The target is a DUF1652 domain-containing protein from Pseudomonas, with the sequence: MFLSALELRNIIESSFLPKRCQCTLSPDLSMTVKVYSDRETDHLDLMVTGINAKQLNGCREINDLIAELRSDMQLRTMADAQPLHPDRKAL

The starting design is a 92-residue minibinder: SRRRPLSPGEEEEDNRKFREQIDNFERIMDYLRRRLGPRAAPRIRVFAFLYRHAVYDLLDEGRRDFARETFERARRIMPPEEVEEARRALEQ

In silico complex, binder last:
Amino acid sequence: MFLSALELRNIIESSFLPKRCQCTLSPDLSMTVKVYSDRETDHLDLMVTGINAKQLNGCREINDLIAELRSDMQLRTMADAQPLHPDRKAL
Amino acid sequence: SRRRPLSPGEEEEDNRKFREQIDNFERIMDYLRRRLGPRAAPRIRVFAFLYRHAVYDLLDEGRRDFARETFERARRIMPPEEVEEARRALEQ
């Protein structure tokens, strides 16, 4: 593996600061990333499972993953802010 | 072969994406230094490791000018021996 499990976790979890992030890696190298809300205890701003950590073999792959996760979190946060009775979608 | 050659347009977009990621990492490292003081060092070292390997990947792709640009940003957070090693690779 390109990085140790600890090193990979540190990079991923640090990438979402100041938000709390939990990155876990299973023995089969399946990765789960949880990013917690600043506003609500135990509410998730992002949860992605089934990330294949075996393919994180270089700087580019890790950077691409982080960018994708941050984009996904941003889109999820925007969707949560939609009005209860929307007349116009925010996109 | 490591990767197929990028067109000039694809190369420019790749450089832009990579610069944005470097900018983001520098912001995170500044945040870590302010919040953790000396305890930030292990996390900053992992980012330095990523940058160093990015320099070697860019050299393997024949992108010497961008590899040098990446090195100049990374050297500020790298141990001296790693800086010298990367400098030698850039000179070959």

The site on the target includes two helical stretches, one carrying E7, N10, I11, S14 and S15, the other running from C59 to R70. Loops add F2, L3, L17, P18, N57 and G58. The binder meets this mixed polar and hydrophobic surface mainly with its first two helices.

All structures and outcomes here come from comparing computed models of the interface, and none is measured. Each design is made from the best one so far, the incumbent, and judged against it.

## Design 1: F49K

The F49K variant is predicted to be a far stronger binder than the starting design. In helix 2, the phenylalanine lies against target F2 and L3. Lysine gives up F2, keeps L3 and forms a salt bridge with target E7. It plausibly suits this spot because its flexible hydrocarbon stem can follow the leucine while its charged tip reaches the glutamate. F49K is carried forward.

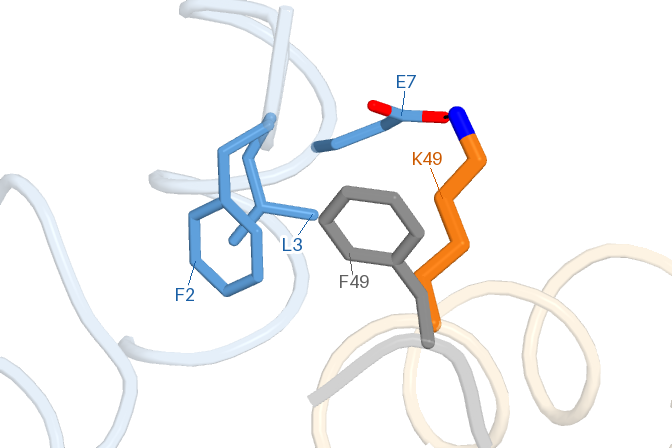
F49K beside target F2, L3 and E7, with the old side chain in gray, the new one in orange and target residues in blue. Here and below, any dashes link polar atoms that lie close in one sampled model; the text follows the consensus of the predictions, so the two can differ.

## Design 2: F25Y

In this binder, F25Y boosts predicted binding. The phenylalanine in helix 1 rests on target I66. Tyrosine preserves that contact and also meets target N63, forming a hydrogen bond with it. The likely benefit is a polar partner gained without giving up the ring. Although binder F47 loses touch with target S14, this design becomes the incumbent.

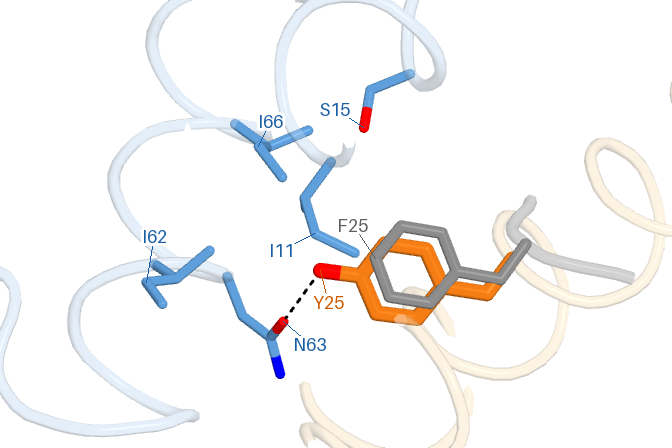
F25Y among target I11, S15, I62, N63 and I66.

## Design 3: Y31M

Introduced into the incumbent, Y31M produces no net change in modelled binding. The tyrosine in helix 1 covers target loop residues L17 and P18, whereas methionine reaches only L17. Elsewhere, binder L50 picks up target I62. A flexible hydrophobic side chain seems an adequate stand-in for the ring, but it offers no advantage, so Y31 stays.

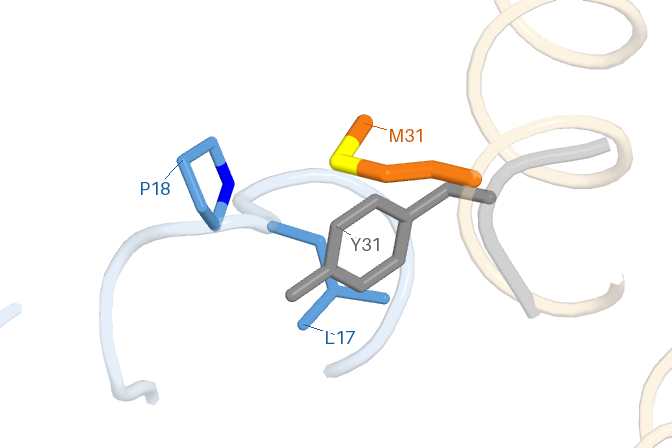
Y31M next to target L17 and P18.

## Design 4: V46R

The V46R variant is predicted to be a far weaker binder than the incumbent. The compact valine in helix 2 sits against target E7 and I11. Arginine contacts N10 and I11 instead, with no salt bridge to E7. Binder K17 also loses its salt bridge to target D64, binder F47 trades target I11 for S14, and binder F18 gains target N63. These scattered changes suggest that the long, charged side chain unsettles the wider fit. V46 is retained.

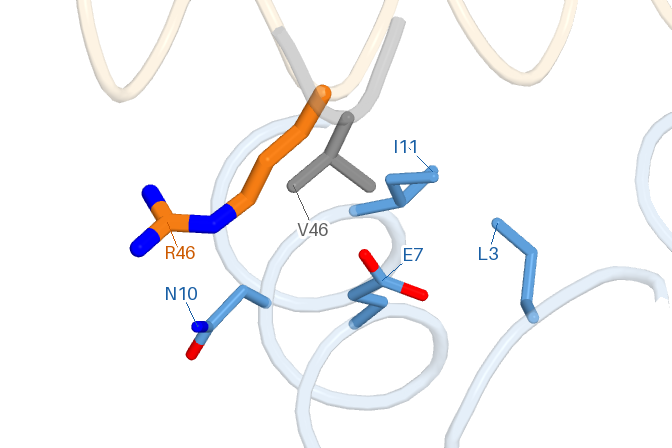
V46R with target L3, E7, N10 and I11.

## Design 5: H53N

In the model, H53N does not appreciably alter binding. From helix 2, both histidine and asparagine touch target F2 and G58, and asparagine adds a hydrogen bond to the backbone of target C59. A polar group must shed water to make such a bond, which may explain why it brings no net reward. The incumbent keeps H53.

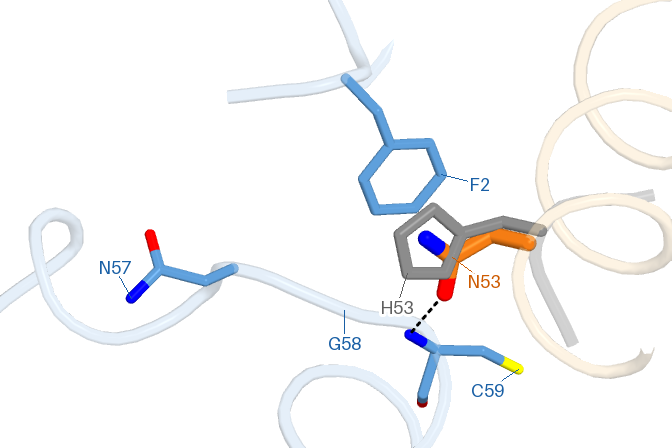
H53N near target F2, N57, G58 and C59.

## Design 6: A54G

A54G produces no net change in predicted binding to the target. The alanine methyl group in helix 2 rests against target C59, and glycine leaves only a glancing contact. That small piece of packing therefore appears to contribute little. The substitution is not adopted.

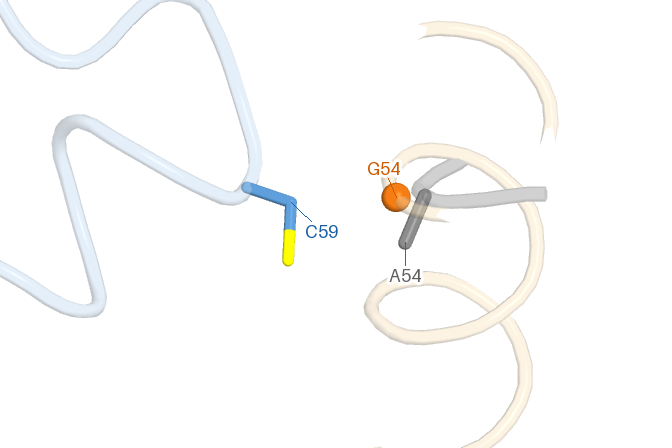
A54G opposite target C59.

## Design 7: R27Q

The R27Q variant is about level with the incumbent in computed binding. Binder R27, in helix 1, lies near another positive charge, target R70. Glutamine removes that pairing but finds no lasting contact of its own. The repulsion may be mild to begin with, since water screens charges and long side chains can move apart. R27 remains.

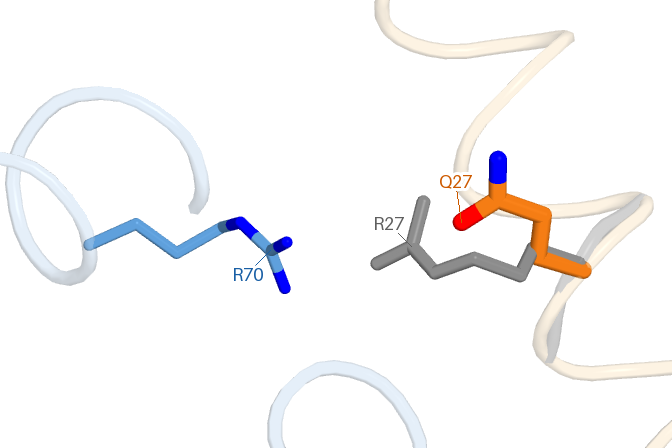
R27Q alongside target R70.

## Design 8: N24L

In this binder, N24L strengthens predicted binding. The asparagine in helix 1 only grazes target R70, while leucine settles against it. Arginine offers a hydrocarbon stem as well as a charge, so a nonpolar neighbour can suit it. Leucine also favors a helix more than asparagine does, and either effect could contribute. N24L joins F49K and F25Y in the incumbent.

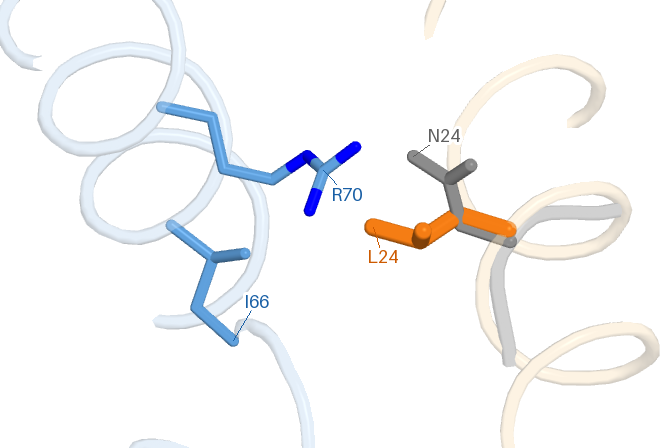
N24L with target I66 and R70.

## Design 9: R63N

Introduced into the incumbent, R63N produces a loss in modelled binding. This binder loop arginine sits close to target R60, and the asparagine that replaces it makes no consistent target contact. Removing a like charge would ordinarily help, so the local contacts do not explain the result. The salt bridge from binder K17 to target D64 also disappears, which may matter. The binder keeps R63.

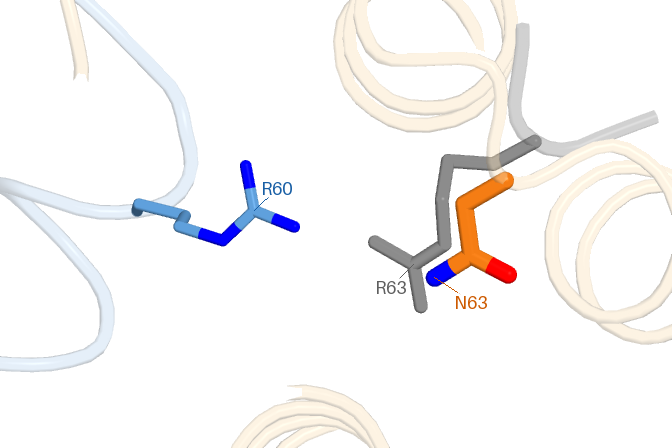
The binder substitution R63N near target R60.

## Design 10: Q21M and K49I

The variant carrying Q21M and K49I is predicted to bind about as well as the incumbent. In helix 1, methionine keeps the glutamine's contact with target N63 and adds I66. In helix 2, isoleucine still touches target L3 and E7 but cannot form the lysine's salt bridge. Added packing may offset the lost charge pair, or the bridge may matter less than fitting against L3 and E7. The pair cannot settle this, and neither substitution is kept.

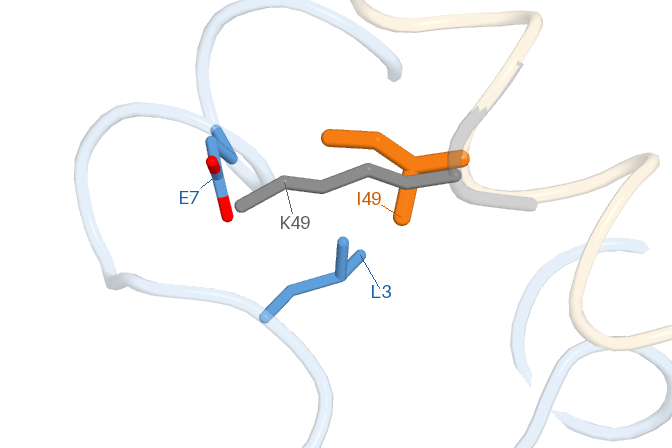
K49I beside target L3 and E7.

## Design 11: F18Y

In this binder, F18Y leaves predicted binding essentially unchanged. Either ring, projecting from helix 1, lies against target R60. Compare binder position 25, where the same exchange brings a hydrogen bond: here the hydroxyl gains no such partner and seems merely tolerated. F18 stays.

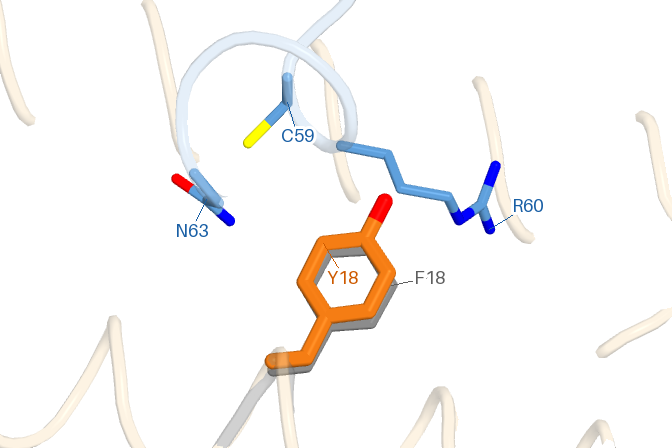
F18Y among target C59, R60 and N63.

## Design 12: A54S

A54S produces a loss in computed binding to the target. Serine touches target C59, as alanine does, while binder K49 loses packing against target E7 and binder Q21 gains target A67. Since glycine is tolerated here, the trouble probably lies in the added hydroxyl, which brings bulk and polarity without a hydrogen bond to the target. The incumbent keeps A54.

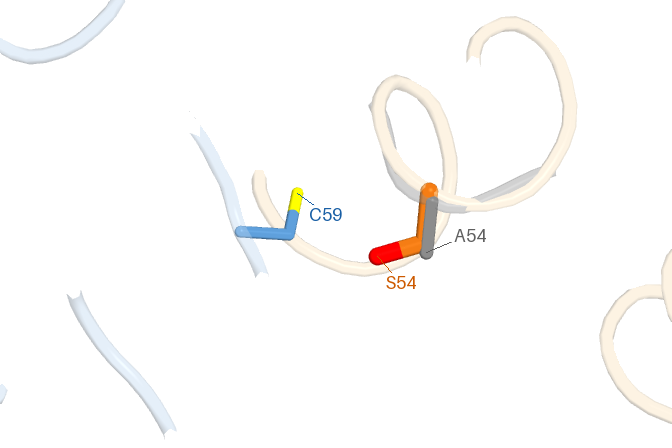
A54S next to target C59.

## Design 13: F18Y and V46P

The variant with F18Y and V46P is much the same as the incumbent in predicted binding. Tyrosine again keeps the ring's contact with target R60. Proline holds on to target E7 and I11 but loses the valine's contact with L3. New hydrogen bonds link binder R43 to target N10 and binder H53 to the backbone of target C59. As F18Y alone is neutral, proline appears roughly neutral too, perhaps because it is compact like valine. This pair is not carried forward.

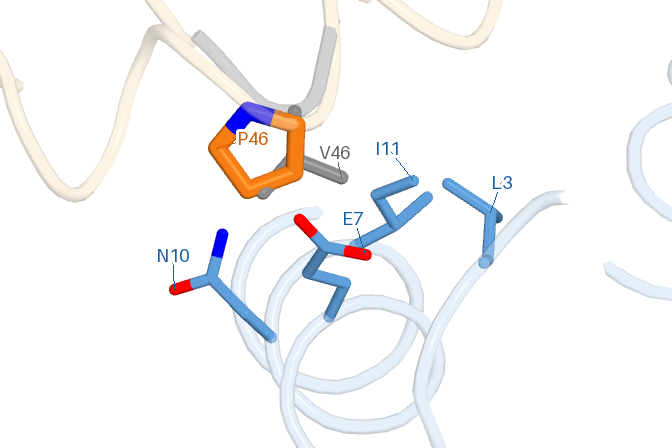
V46P with target L3, E7, N10 and I11.

## Design 14: L50I and D57E

Together, L50I and D57E do not noticeably alter modelled binding. Both lie in helix 2. Isoleucine keeps the leucine's contacts with target F2 and I11 but loses C59, which binder H53 now touches and hydrogen bonds through the target backbone. At position 57, aspartate skims target R60, and the longer glutamate only skims C59 and R60. These conservative changes seem to redistribute contacts without improving them, and the incumbent stands.

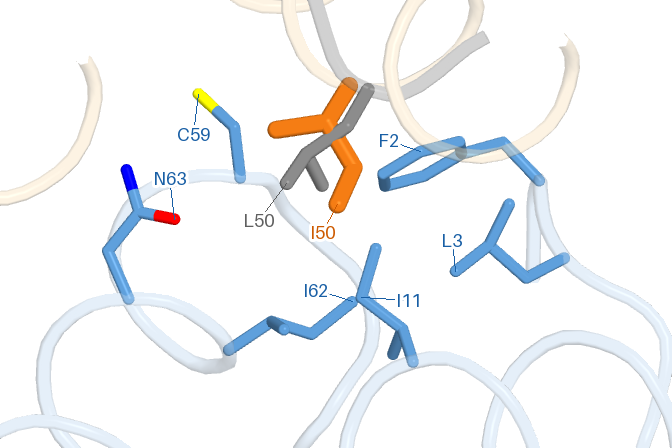
L50I among target F2, L3, I11, C59, I62 and N63.

## Design 15: I22F and V46P

Introduced into the incumbent, I22F and V46P produce a gain in predicted binding. The isoleucine in helix 1 has no persistent target contact, but the larger phenylalanine reaches target C59. Proline again keeps target E7 and I11 while losing L3, and binder R43 again hydrogen bonds to target N10. Binder R27 also no longer lies close to target R70.

V46P brings no gain alongside F18Y, so the new ring is the likelier source. However, I22F is not tested alone, and the two may cooperate. Both are carried forward.

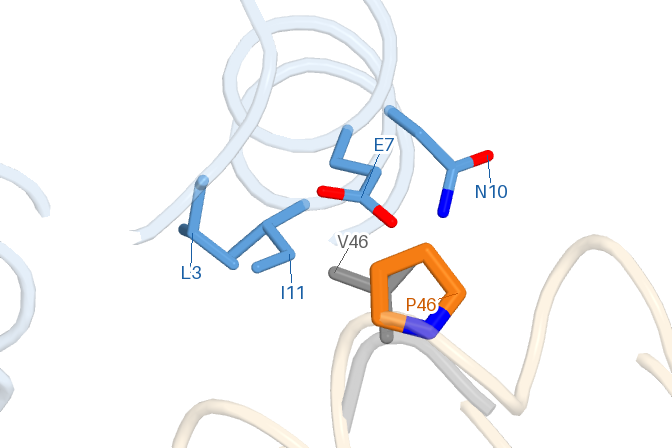
V46P beside target L3, E7, N10 and I11.

## Design 16: Q21N

The Q21N variant is predicted to bind much as the incumbent does. The shorter amide in helix 1 stays against target N63 and adds a hydrogen bond to its backbone. As at binder position 53, the new bond may simply replace one made with water. Q21 is retained.

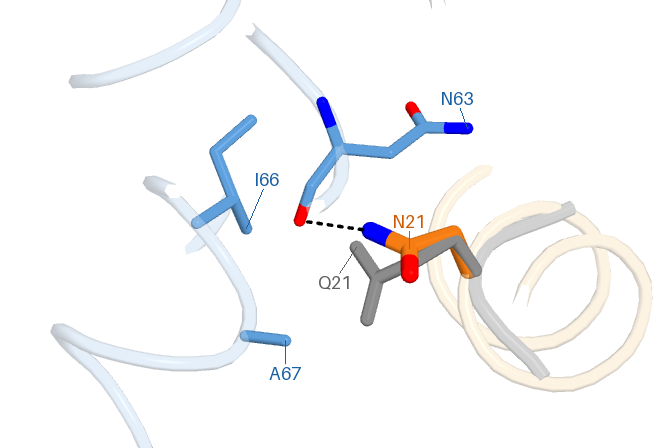
Q21N near target N63, I66 and A67.

## Design 17: F47Y

In this binder, F47Y makes no real difference to computed binding. The phenylalanine in helix 2 touches target I11 and S14, and tyrosine keeps only I11. Several other contacts shift: binder K49 gains target F2, for example, while binder F18 loses target C59 and binder I28 loses target L17. The interface appears to absorb the hydroxyl through adjustments with little net effect. F47 stays.

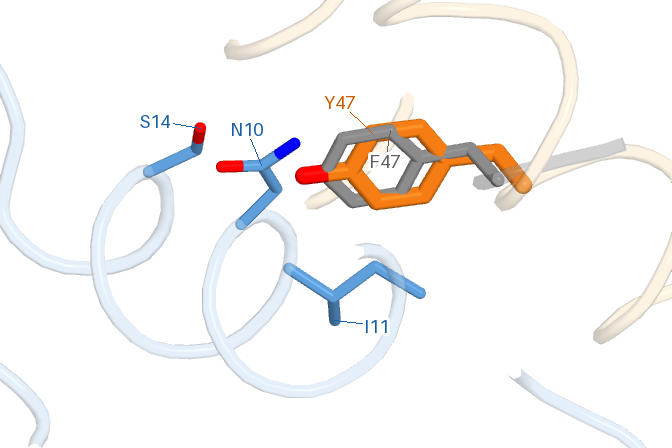
F47Y with target N10, I11 and S14.

## Design 18: D14K

Introduced into the incumbent, D14K produces a large loss in predicted binding. The aspartate in helix 1 forms a salt bridge with target R60, and lysine puts a positive charge there instead. Binder F18 also loses its contact with target C59. Turning attraction into repulsion is the likely cause, especially with binder R3 and R63 already near that arginine. D14 is kept.

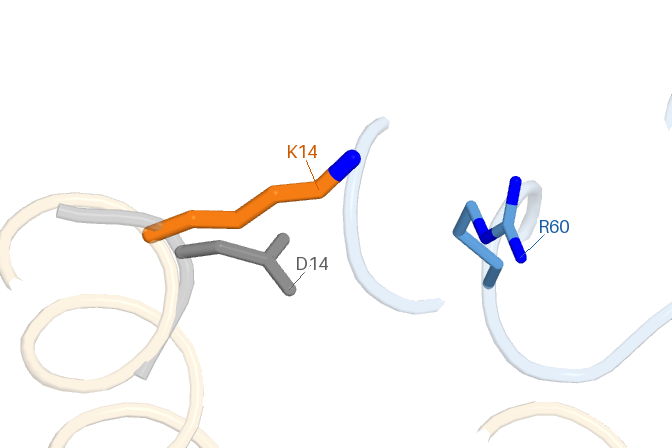
D14K near target R60, with the old binder laid onto the new pose.

## The final design

The best overall is design 15, which carries I22F, N24L, F25Y, V46P and F49K and is predicted to bind far more strongly than the start, with a confidently modelled interface.

Its sequence is: SRRRPLSPGEEEEDNRKFREQFDLYERIMDYLRRRLGPRAAPRIRPFAKLYRHAVYDLLDEGRRDFARETFERARRIMPPEEVEEARRALEQ

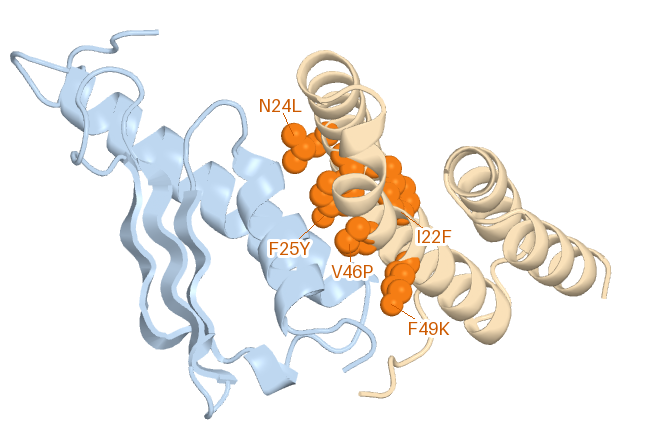
The whole final complex, with the target in pale blue, the binder in pale orange and side chains that differ from the start as orange spheres.

## What this target wants

The predictions favor a hydrophobic core with complementary charges around it. In that core, binder F47 and L50 cover target I11, binder F18, F22, L50 and A54 surround target C59, and binder I28, Y31 and L32 meet target L17. Salt bridges join binder D14 and E61 to target R60, and binder K17 to target D64.

Along binder helix 1, the models prefer an acidic residue at 14, leucine at 24 against target R70, and tyrosine at 25, which serves both target I66 and N63. Phenylalanine at 22 is favored in combination with proline at 46. Along helix 2, they prefer a compact residue at 46 and alanine or glycine at 54. At 49, facing target L3 and E7, lysine does far better than phenylalanine, although isoleucine holds level when paired with Q21M.

The predictions argue against lysine at binder position 14, arginine at 46 and serine at 54, and against replacing binder R63 with asparagine, despite its like-charged neighbour. They are largely indifferent to the substitutions tried at 18, 21, 27, 31, 47 and 53, even where a hydrogen bond is added, so a new contact alone is no assurance of stronger predicted binding.